The target was a pyridoxamine 5'-phosphate oxidase N-terminal domain-containing protein from Oceanospirillum: MSLSLSEVQIEQQAFRAQCQSLVLSTLNEHQCPETSYAPFVTDDAGNHYIFVSELAAHTRHLLANQKVSWMLIADEQDTRQIFARRRFTCLGRAEVISRDAPEYSPRLEQMQAQFGEIIDLLKSLNDFYLIKLCPTQATYVRGFGQAYRLTGEGLNDIEHLQRS

The starting binder was a 118-residue nanobody: QVQLVETGGGLVQAGGSLRLSCATSGFTISNYSTGWYRQAPGKERELVASILSTGFTQYADSVKGRFTISRDNAKNTISLEMNSLKPDDTAVYYCNILRLGRDAEWNWGQGTQVTVSS

Backbone model:
Amino acid sequence: MSLSLSEVQIEQQAFRAQCQSLVLSTLNEHQCPETSYAPFVTDDAGNHYIFVSELAAHTRHLLANQKVSWMLIADEQDTRQIFARRRFTCLGRAEVISRDAPEYSPRLEQMQAQFGEIIDLLKSLNDFYLIKLCPTQATYVRGFGQAYRLTGEGLNDIEHLQRS
Amino acid sequence: QVQLVETGGGLVQAGGSLRLSCATSGFTISNYSTGWYRQAPGKERELVASILSTGFTQYADSVKGRFTISRDNAKNTISLEMNSLKPDDTAVYYCNILRLGRDAEWNWGQGTQVTVSS
């Protein structure tokens, strides 16, 4: 039995909520893509927040260039068909959240609640940045022939991607 | 064995209130998306309210400001407080837990009838 589009929306939100980390794609100084990784938290609008050190190349890339792509993906062990591994891939823009912004401290408190005392150590370091990843579109794959595009404010517009 | 049992439905006058409760077993409900759905005769089942594993809540536009979803992780219960009820809220209300592993498991209760008379 196939899911309705509204049920797929609920499923992708549940999938993203159970993920704790993402695969990140950033542009280096030569405009070449580089792949990396970061733990994240979300807000209720679907944005993903990472807390990353300037020692990592992806941090320096995002400080220089807002263009970013990222992916939340299920473990291989939780996948029946590896060609159709459950995943949520975003295109969007990065925004550095200033230490002086009113959302900075509450977001780090959310991260501390999710990841524990390690966040207290990291926030004491001067080279860490809170970066908001703002999606402009996303693709959710839940199975073979079951890919969906999400667009619009809060990624509220959803359509099934079908072959002609 | 997993179970979801809804209680608290019934007949109520427009403007009245009801509180639905969903007792769950076999789940740690904080790990999953949980929610309340409803189905009126001749209509598709629709989301009423949900709580993601992160704690964020969502509401259908038609119930915002009138309904409040909550969960009690220690008691494994999911509740829906319904205020300012309207005849259009008449439906069978279902509790749901969505468990994502190798498959998406949409776990439904048997439902409880809510009838709002004018």

The site centred on a target helix presenting Ile10, Ala14 and Ala17 among the polar Glu11, Gln13 and Gln18. The nanobody's CDR2 and CDR3 both met this helix, with CDR2 extending to target Asp43 and Asp44, and CDR3 to the target loop from Gln77 to Arg80. Numbering is sequential along each chain and follows no antibody scheme. All structures and binding outcomes described here were computed, and none was measured.

Under S33K, predicted binding was far worse than for the starting design. Ser33 in CDR1 had only grazed target Ile10 and Ala14, and the lysine candidate could not be placed reliably. A long, charged side chain was probably a poor fit beside these nonpolar residues.

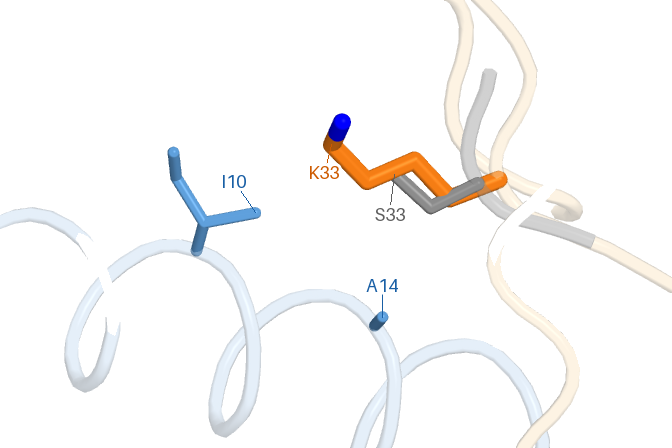
S33K beside target Ile10 and Ala14, with the old side chain in gray, the new one in orange and target residues in blue. The close-ups each come from a single predicted structure, whose polar contacts are dashed; the text follows the consensus of the predictions, so the two can differ.

L100Y, compared with the starting design, was predicted to reduce affinity sharply. Leu100 in CDR3 had rested against target Glu11, Ala14, Phe15 and Gln18, with a backbone hydrogen bond to Gln18. Tyrosine gave no dependable binding geometry, leaving open whether its ring or its hydroxyl was responsible.

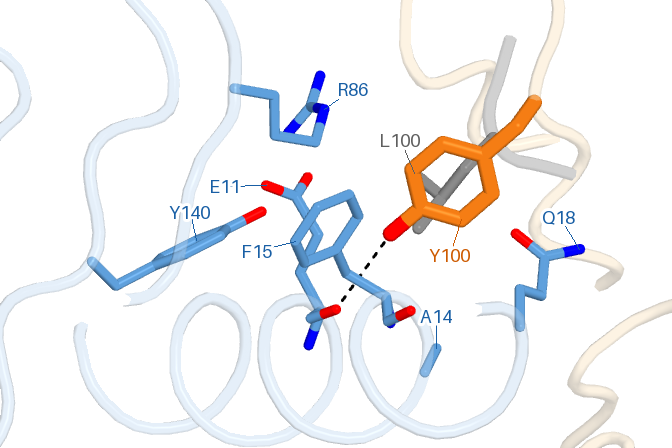
L100Y with target Glu11, Ala14, Phe15 and Gln18.

With L52F, the modelled affinity rose, and this candidate became the running best. Leu52 in CDR2 had contacted target Gln13, whereas phenylalanine also covered Ile10 and Ala14. The broader ring probably buried more of the helix's nonpolar face. Elsewhere, binder Trp106 gained contact with target Glu11, and binder Tyr37 lost contact with target Ile10.

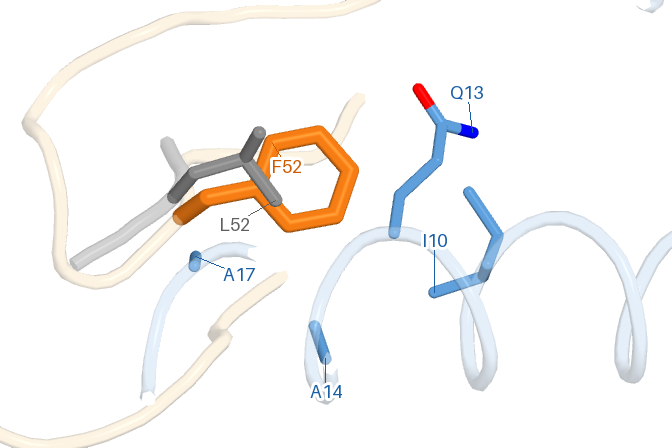
L52F with target Ile10, Gln13, Ala14 and Ala17.

Under L100F, predicted binding was better, and the swap was carried forward with L52F. Phenylalanine kept the leucine's packing partners and reached target Arg86, although the backbone hydrogen bond was lost. Binder Leu98 and Ala104 gained contacts with target Ala14 and Glu11, respectively. A ring therefore appeared to fit, which pointed to the hydroxyl as tyrosine's liability, though tyrosine had been tried without L52F.

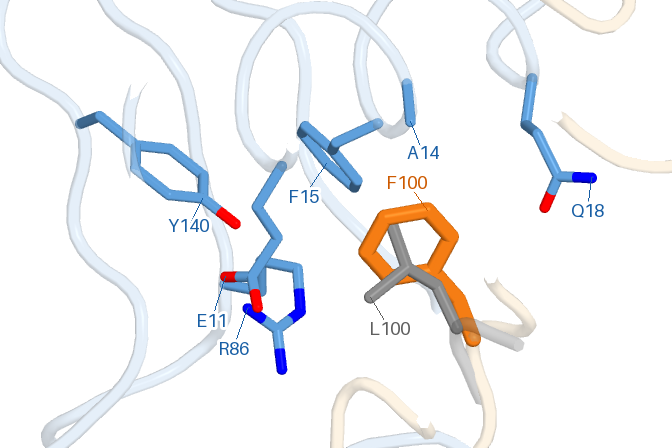
L100F with target Glu11, Ala14, Phe15, Gln18 and Arg86.

F100D, compared with the running best, was predicted to reduce affinity greatly. The binder's ring had spanned the target helix and Arg86, and with aspartate no reliable complex emerged. A short carboxylate presumably could not replace that surface and may have been repelled by target Glu11.

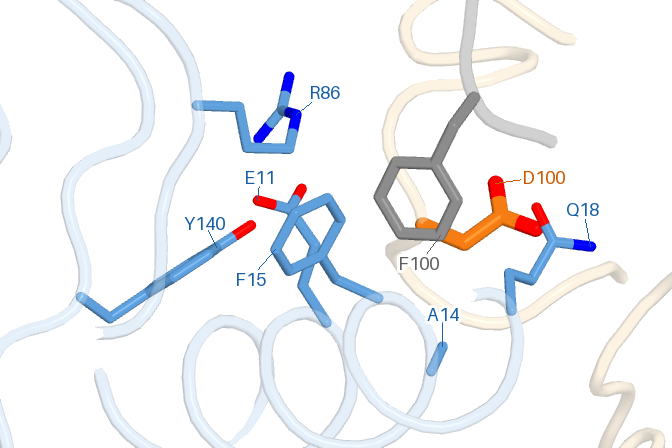
F100D laid onto the earlier design's pose, with target Glu11, Phe15, Gln18 and Arg86.

With S50Y, the computed affinity rose, making L52F+L100F+S50Y the running best. Ser50 in CDR2 had scarcely reached target Ile10, while tyrosine packed against it. The larger side chain likely filled space beside this hydrophobic residue.

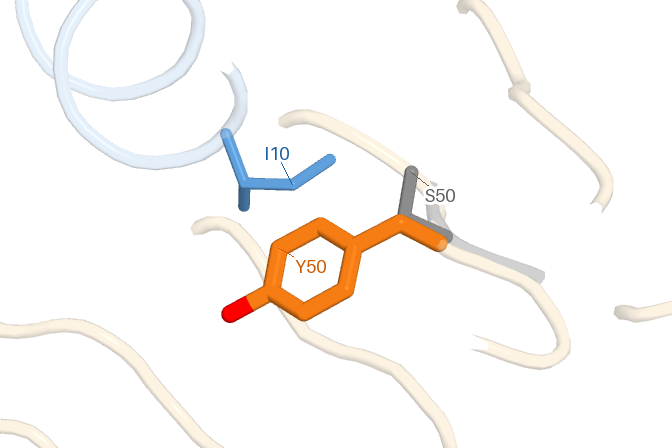
S50Y with target Ile10.

Under S33D, predicted binding was worse, and serine was retained. Binder Ser33 by now lay against target Ala14; aspartate kept that contact and added a hydrogen bond to target Gln18. The bond may not have repaid the cost of crowding a charge against the helix.

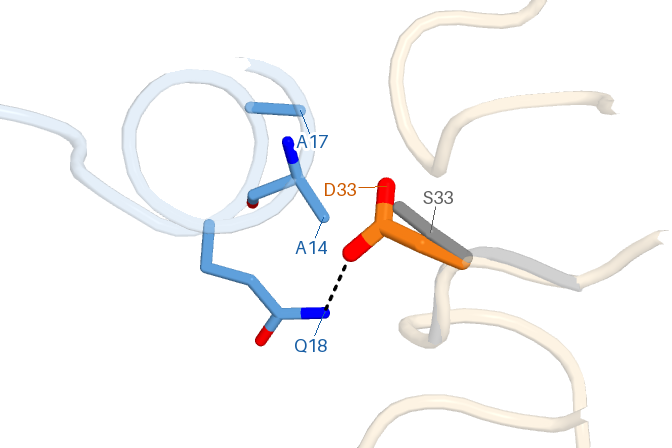
S33D with target Ala14, Ala17 and Gln18.

F100D, tried with Tyr50 in place, was predicted to reduce affinity steeply relative to the running best. Aspartate touched target Gln18 and formed a salt bridge with Arg86, while binder Asn31 gained a backbone hydrogen bond to Gln18. The ring's packing against target Glu11, Ala14 and Phe15 disappeared, however, and apparently mattered more than the new polar bonds.

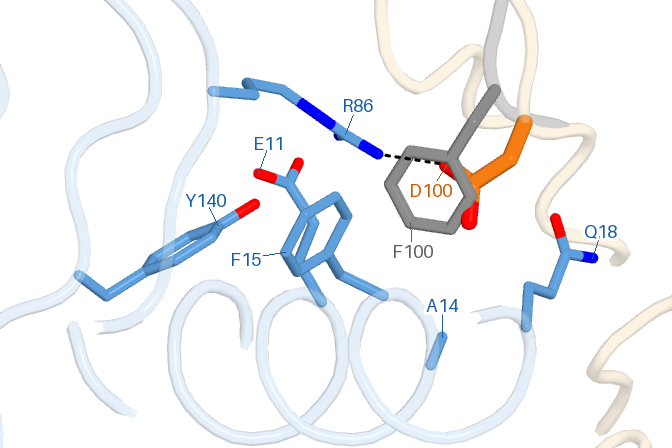
F100D with target Glu11, Ala14, Phe15, Gln18 and Arg86.

With F56Y, the expected affinity stayed about where it was, and the swap was not kept. Both rings at this CDR2 position lay against target Thr42, Asp43 and Asp44, and tyrosine added a hydrogen bond to the Thr42 backbone. That bond may merely have replaced one to water.

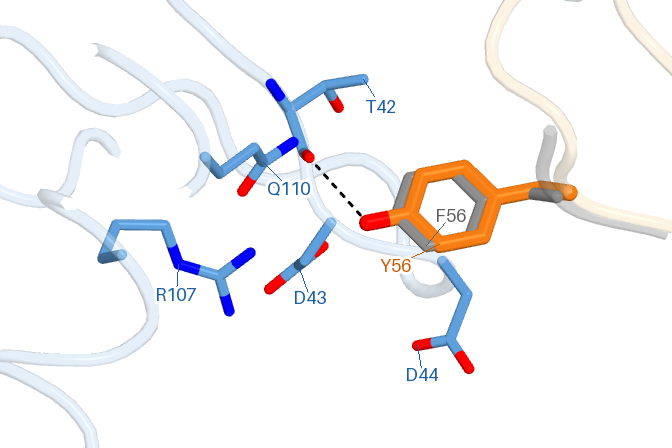
F56Y with target Thr42, Asp43 and Asp44.

Under L98F, modelled binding was far worse. Leu98 in CDR3 had contacted target Ile10 and Ala14. Phenylalanine exchanged Ile10 for Glu11 and made a backbone hydrogen bond to target Gln18, while binder Ala104 lost its contact with Glu11. The ring was probably too bulky to preserve the way CDR3 sat on the helix.

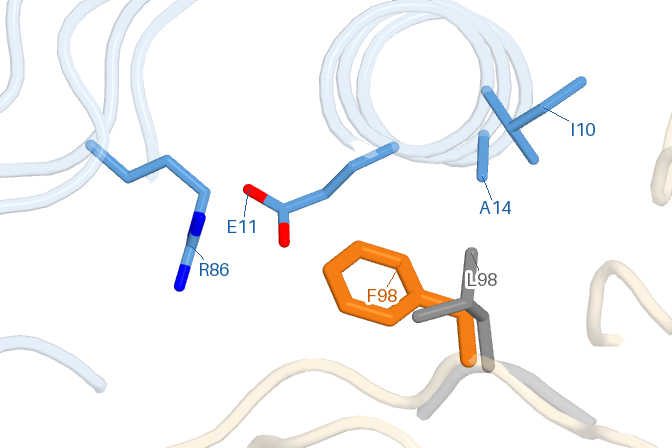
L98F with target Ile10, Glu11, Ala14 and Arg86.

W106G, compared with the running best, was predicted to reduce affinity severely. Trp106 in CDR3 had covered target Leu3, Glu7, Ile10 and Glu11 and hydrogen-bonded to Glu11. The glycine candidate had no well-defined placement, consistent with the loss of a major anchor and perhaps a more flexible backbone.

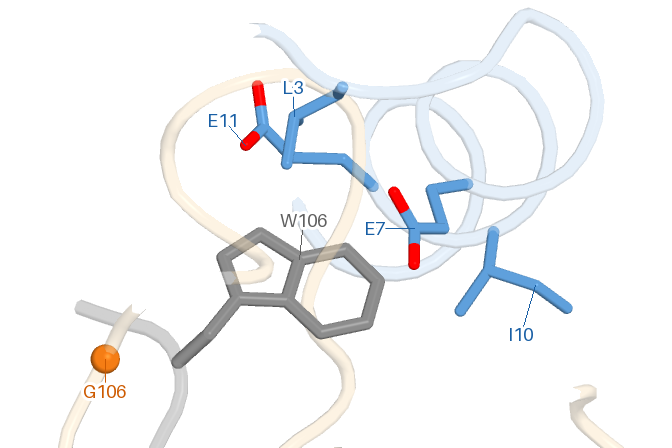
W106G laid onto the earlier design's pose, with target Leu3, Glu7, Ile10 and Glu11.

With R102N, the predicted affinity was essentially unchanged, and arginine stayed. Arg102 in CDR3 had touched target Asp78 while lying near the like charge of target Arg80. Asparagine contacted Arg80 instead. Relief of repulsion may have offset the lost contact.

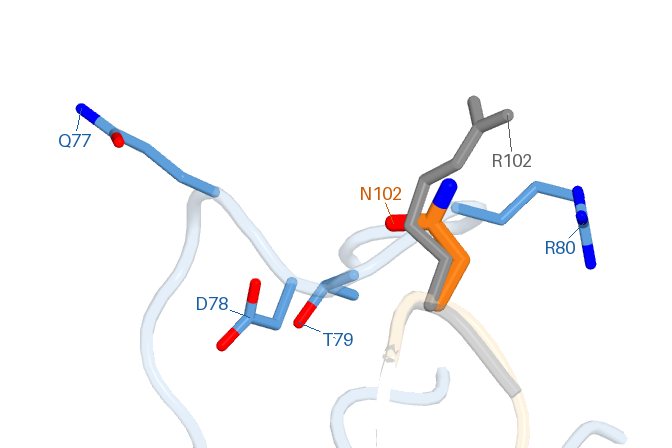
R102N with target Gln77, Asp78, Thr79 and Arg80.

Under Q58R, computed binding was about the same, so the running best stood. Gln58 in CDR2 had hydrogen-bonded to target Gln13, and arginine bonded to both Gln13 and target Asn156. The extra bond brought no evident benefit, possibly because it required ordering a long, flexible side chain.

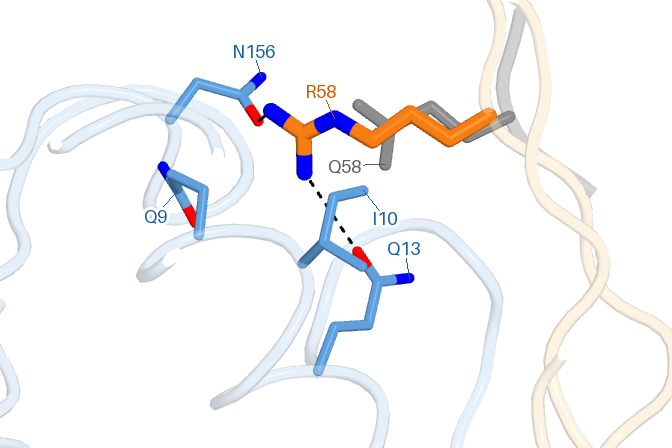
Q58R with target Gln9, Ile10, Gln13 and Asn156.

F56H, compared with the running best, was predicted to roughly preserve affinity and was not adopted. Histidine lost the phenylalanine's contact with target Thr42 but still lay against Asp43 and Asp44, hydrogen-bonding to the latter. This acidic patch seemed to accept rings of differing polarity.

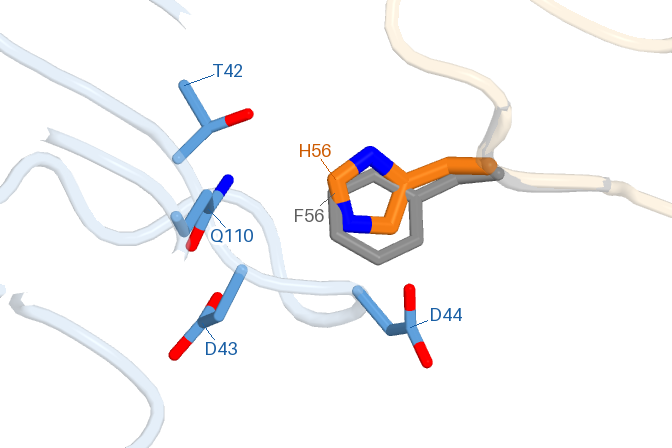
F56H with target Thr42, Asp43, Asp44 and Gln110.

With F52I, the modelled affinity fell far below that of the running best. Isoleucine retained target Gln13 and Ala14 but no longer reached Ile10. Binder Ser53 lost its hydrogen bond to the backbone of target Ala17, and binder Arg102 lost contact with target Asp78. A new salt bridge from framework Arg45 to target Glu7 did not compensate. As with leucine, an aliphatic side chain seemed unable to match the ring's reach.

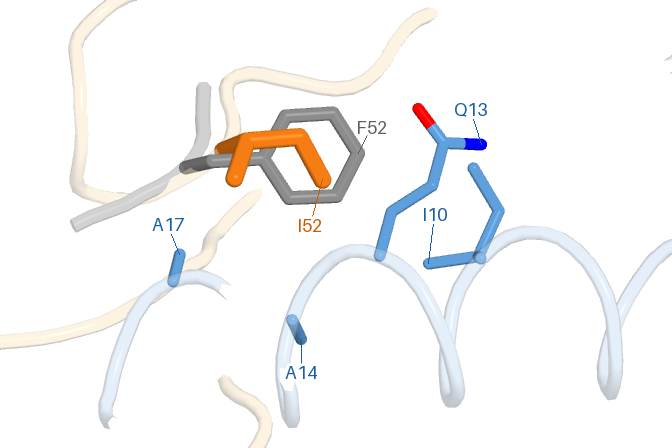
F52I with target Ile10, Gln13, Ala14 and Ala17.

Under S33L, predicted binding was far worse. Leucine added target Ile10 to the serine's contact with Ala14. In the binder framework, Arg45 reached target Met1 and formed a salt bridge with Glu7, and Leu47 met target Ser6. However, binder Leu98 lost target Ala14, and binder Trp106 lost target Glu7. Together with the lysine and aspartate results, this suggested that added bulk at position 33 disturbed the fit regardless of charge.

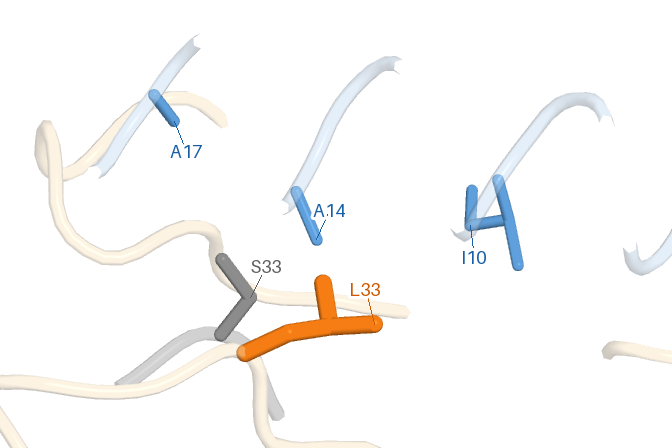
S33L with target Ile10, Ala14 and Ala17.

R102P, compared with the running best, was predicted to leave affinity about level and was not carried forward. Like asparagine, proline touched target Arg80 in place of Asp78. Tolerance of such different residues suggested that binder position 102 contributed little on balance.

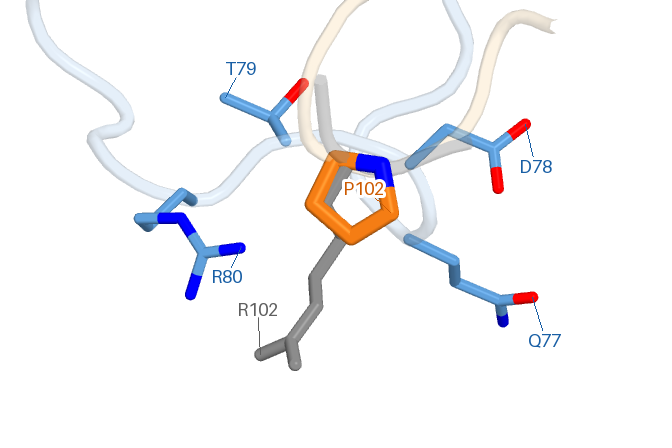
R102P with target Gln77, Asp78, Thr79 and Arg80.

The best design overall was S50Y+L52F+L100F, which had a confidently modelled interface and was predicted to bind far better than the starting nanobody: QVQLVETGGGLVQAGGSLRLSCATSGFTISNYSTGWYRQAPGKERELVAYIFSTGFTQYADSVKGRFTISRDNAKNTISLEMNSLKPDDTAVYYCNILRFGRDAEWNWGQGTQVTVSS

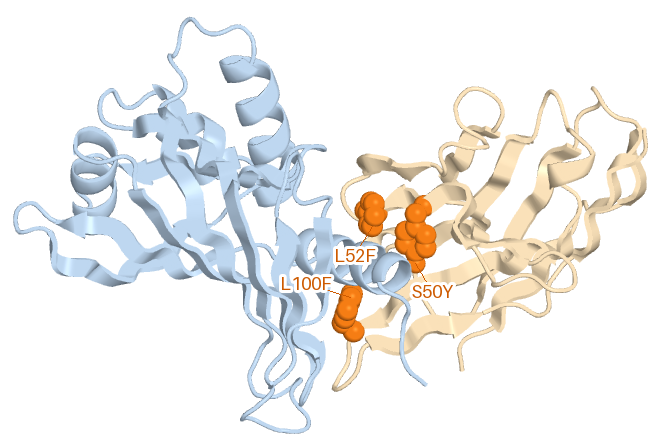
The whole final complex, with the target in pale blue, the binder in pale orange and the side chains changed by S50Y+L52F+L100F as orange spheres.

Taken together, the predictions favored aromatic coverage of the target helix around Ile10 and Ala14. On the binder, this meant Tyr50 and Phe52 in CDR2, and Phe100 and Trp106 in CDR3. The fit also favored a small serine at position 33 and leucine over phenylalanine at 98. The binder's edges were more permissive: position 56 accepted each ring tried, 58 took glutamine or arginine, and 102 took arginine, asparagine or proline. The predictions argued against larger residues at 33, aliphatic residues at 52, tyrosine or aspartate at 100, and removal of the Trp106 side chain. Added hydrogen bonds and salt bridges brought no predicted gain and did not make up for lost packing on the helix.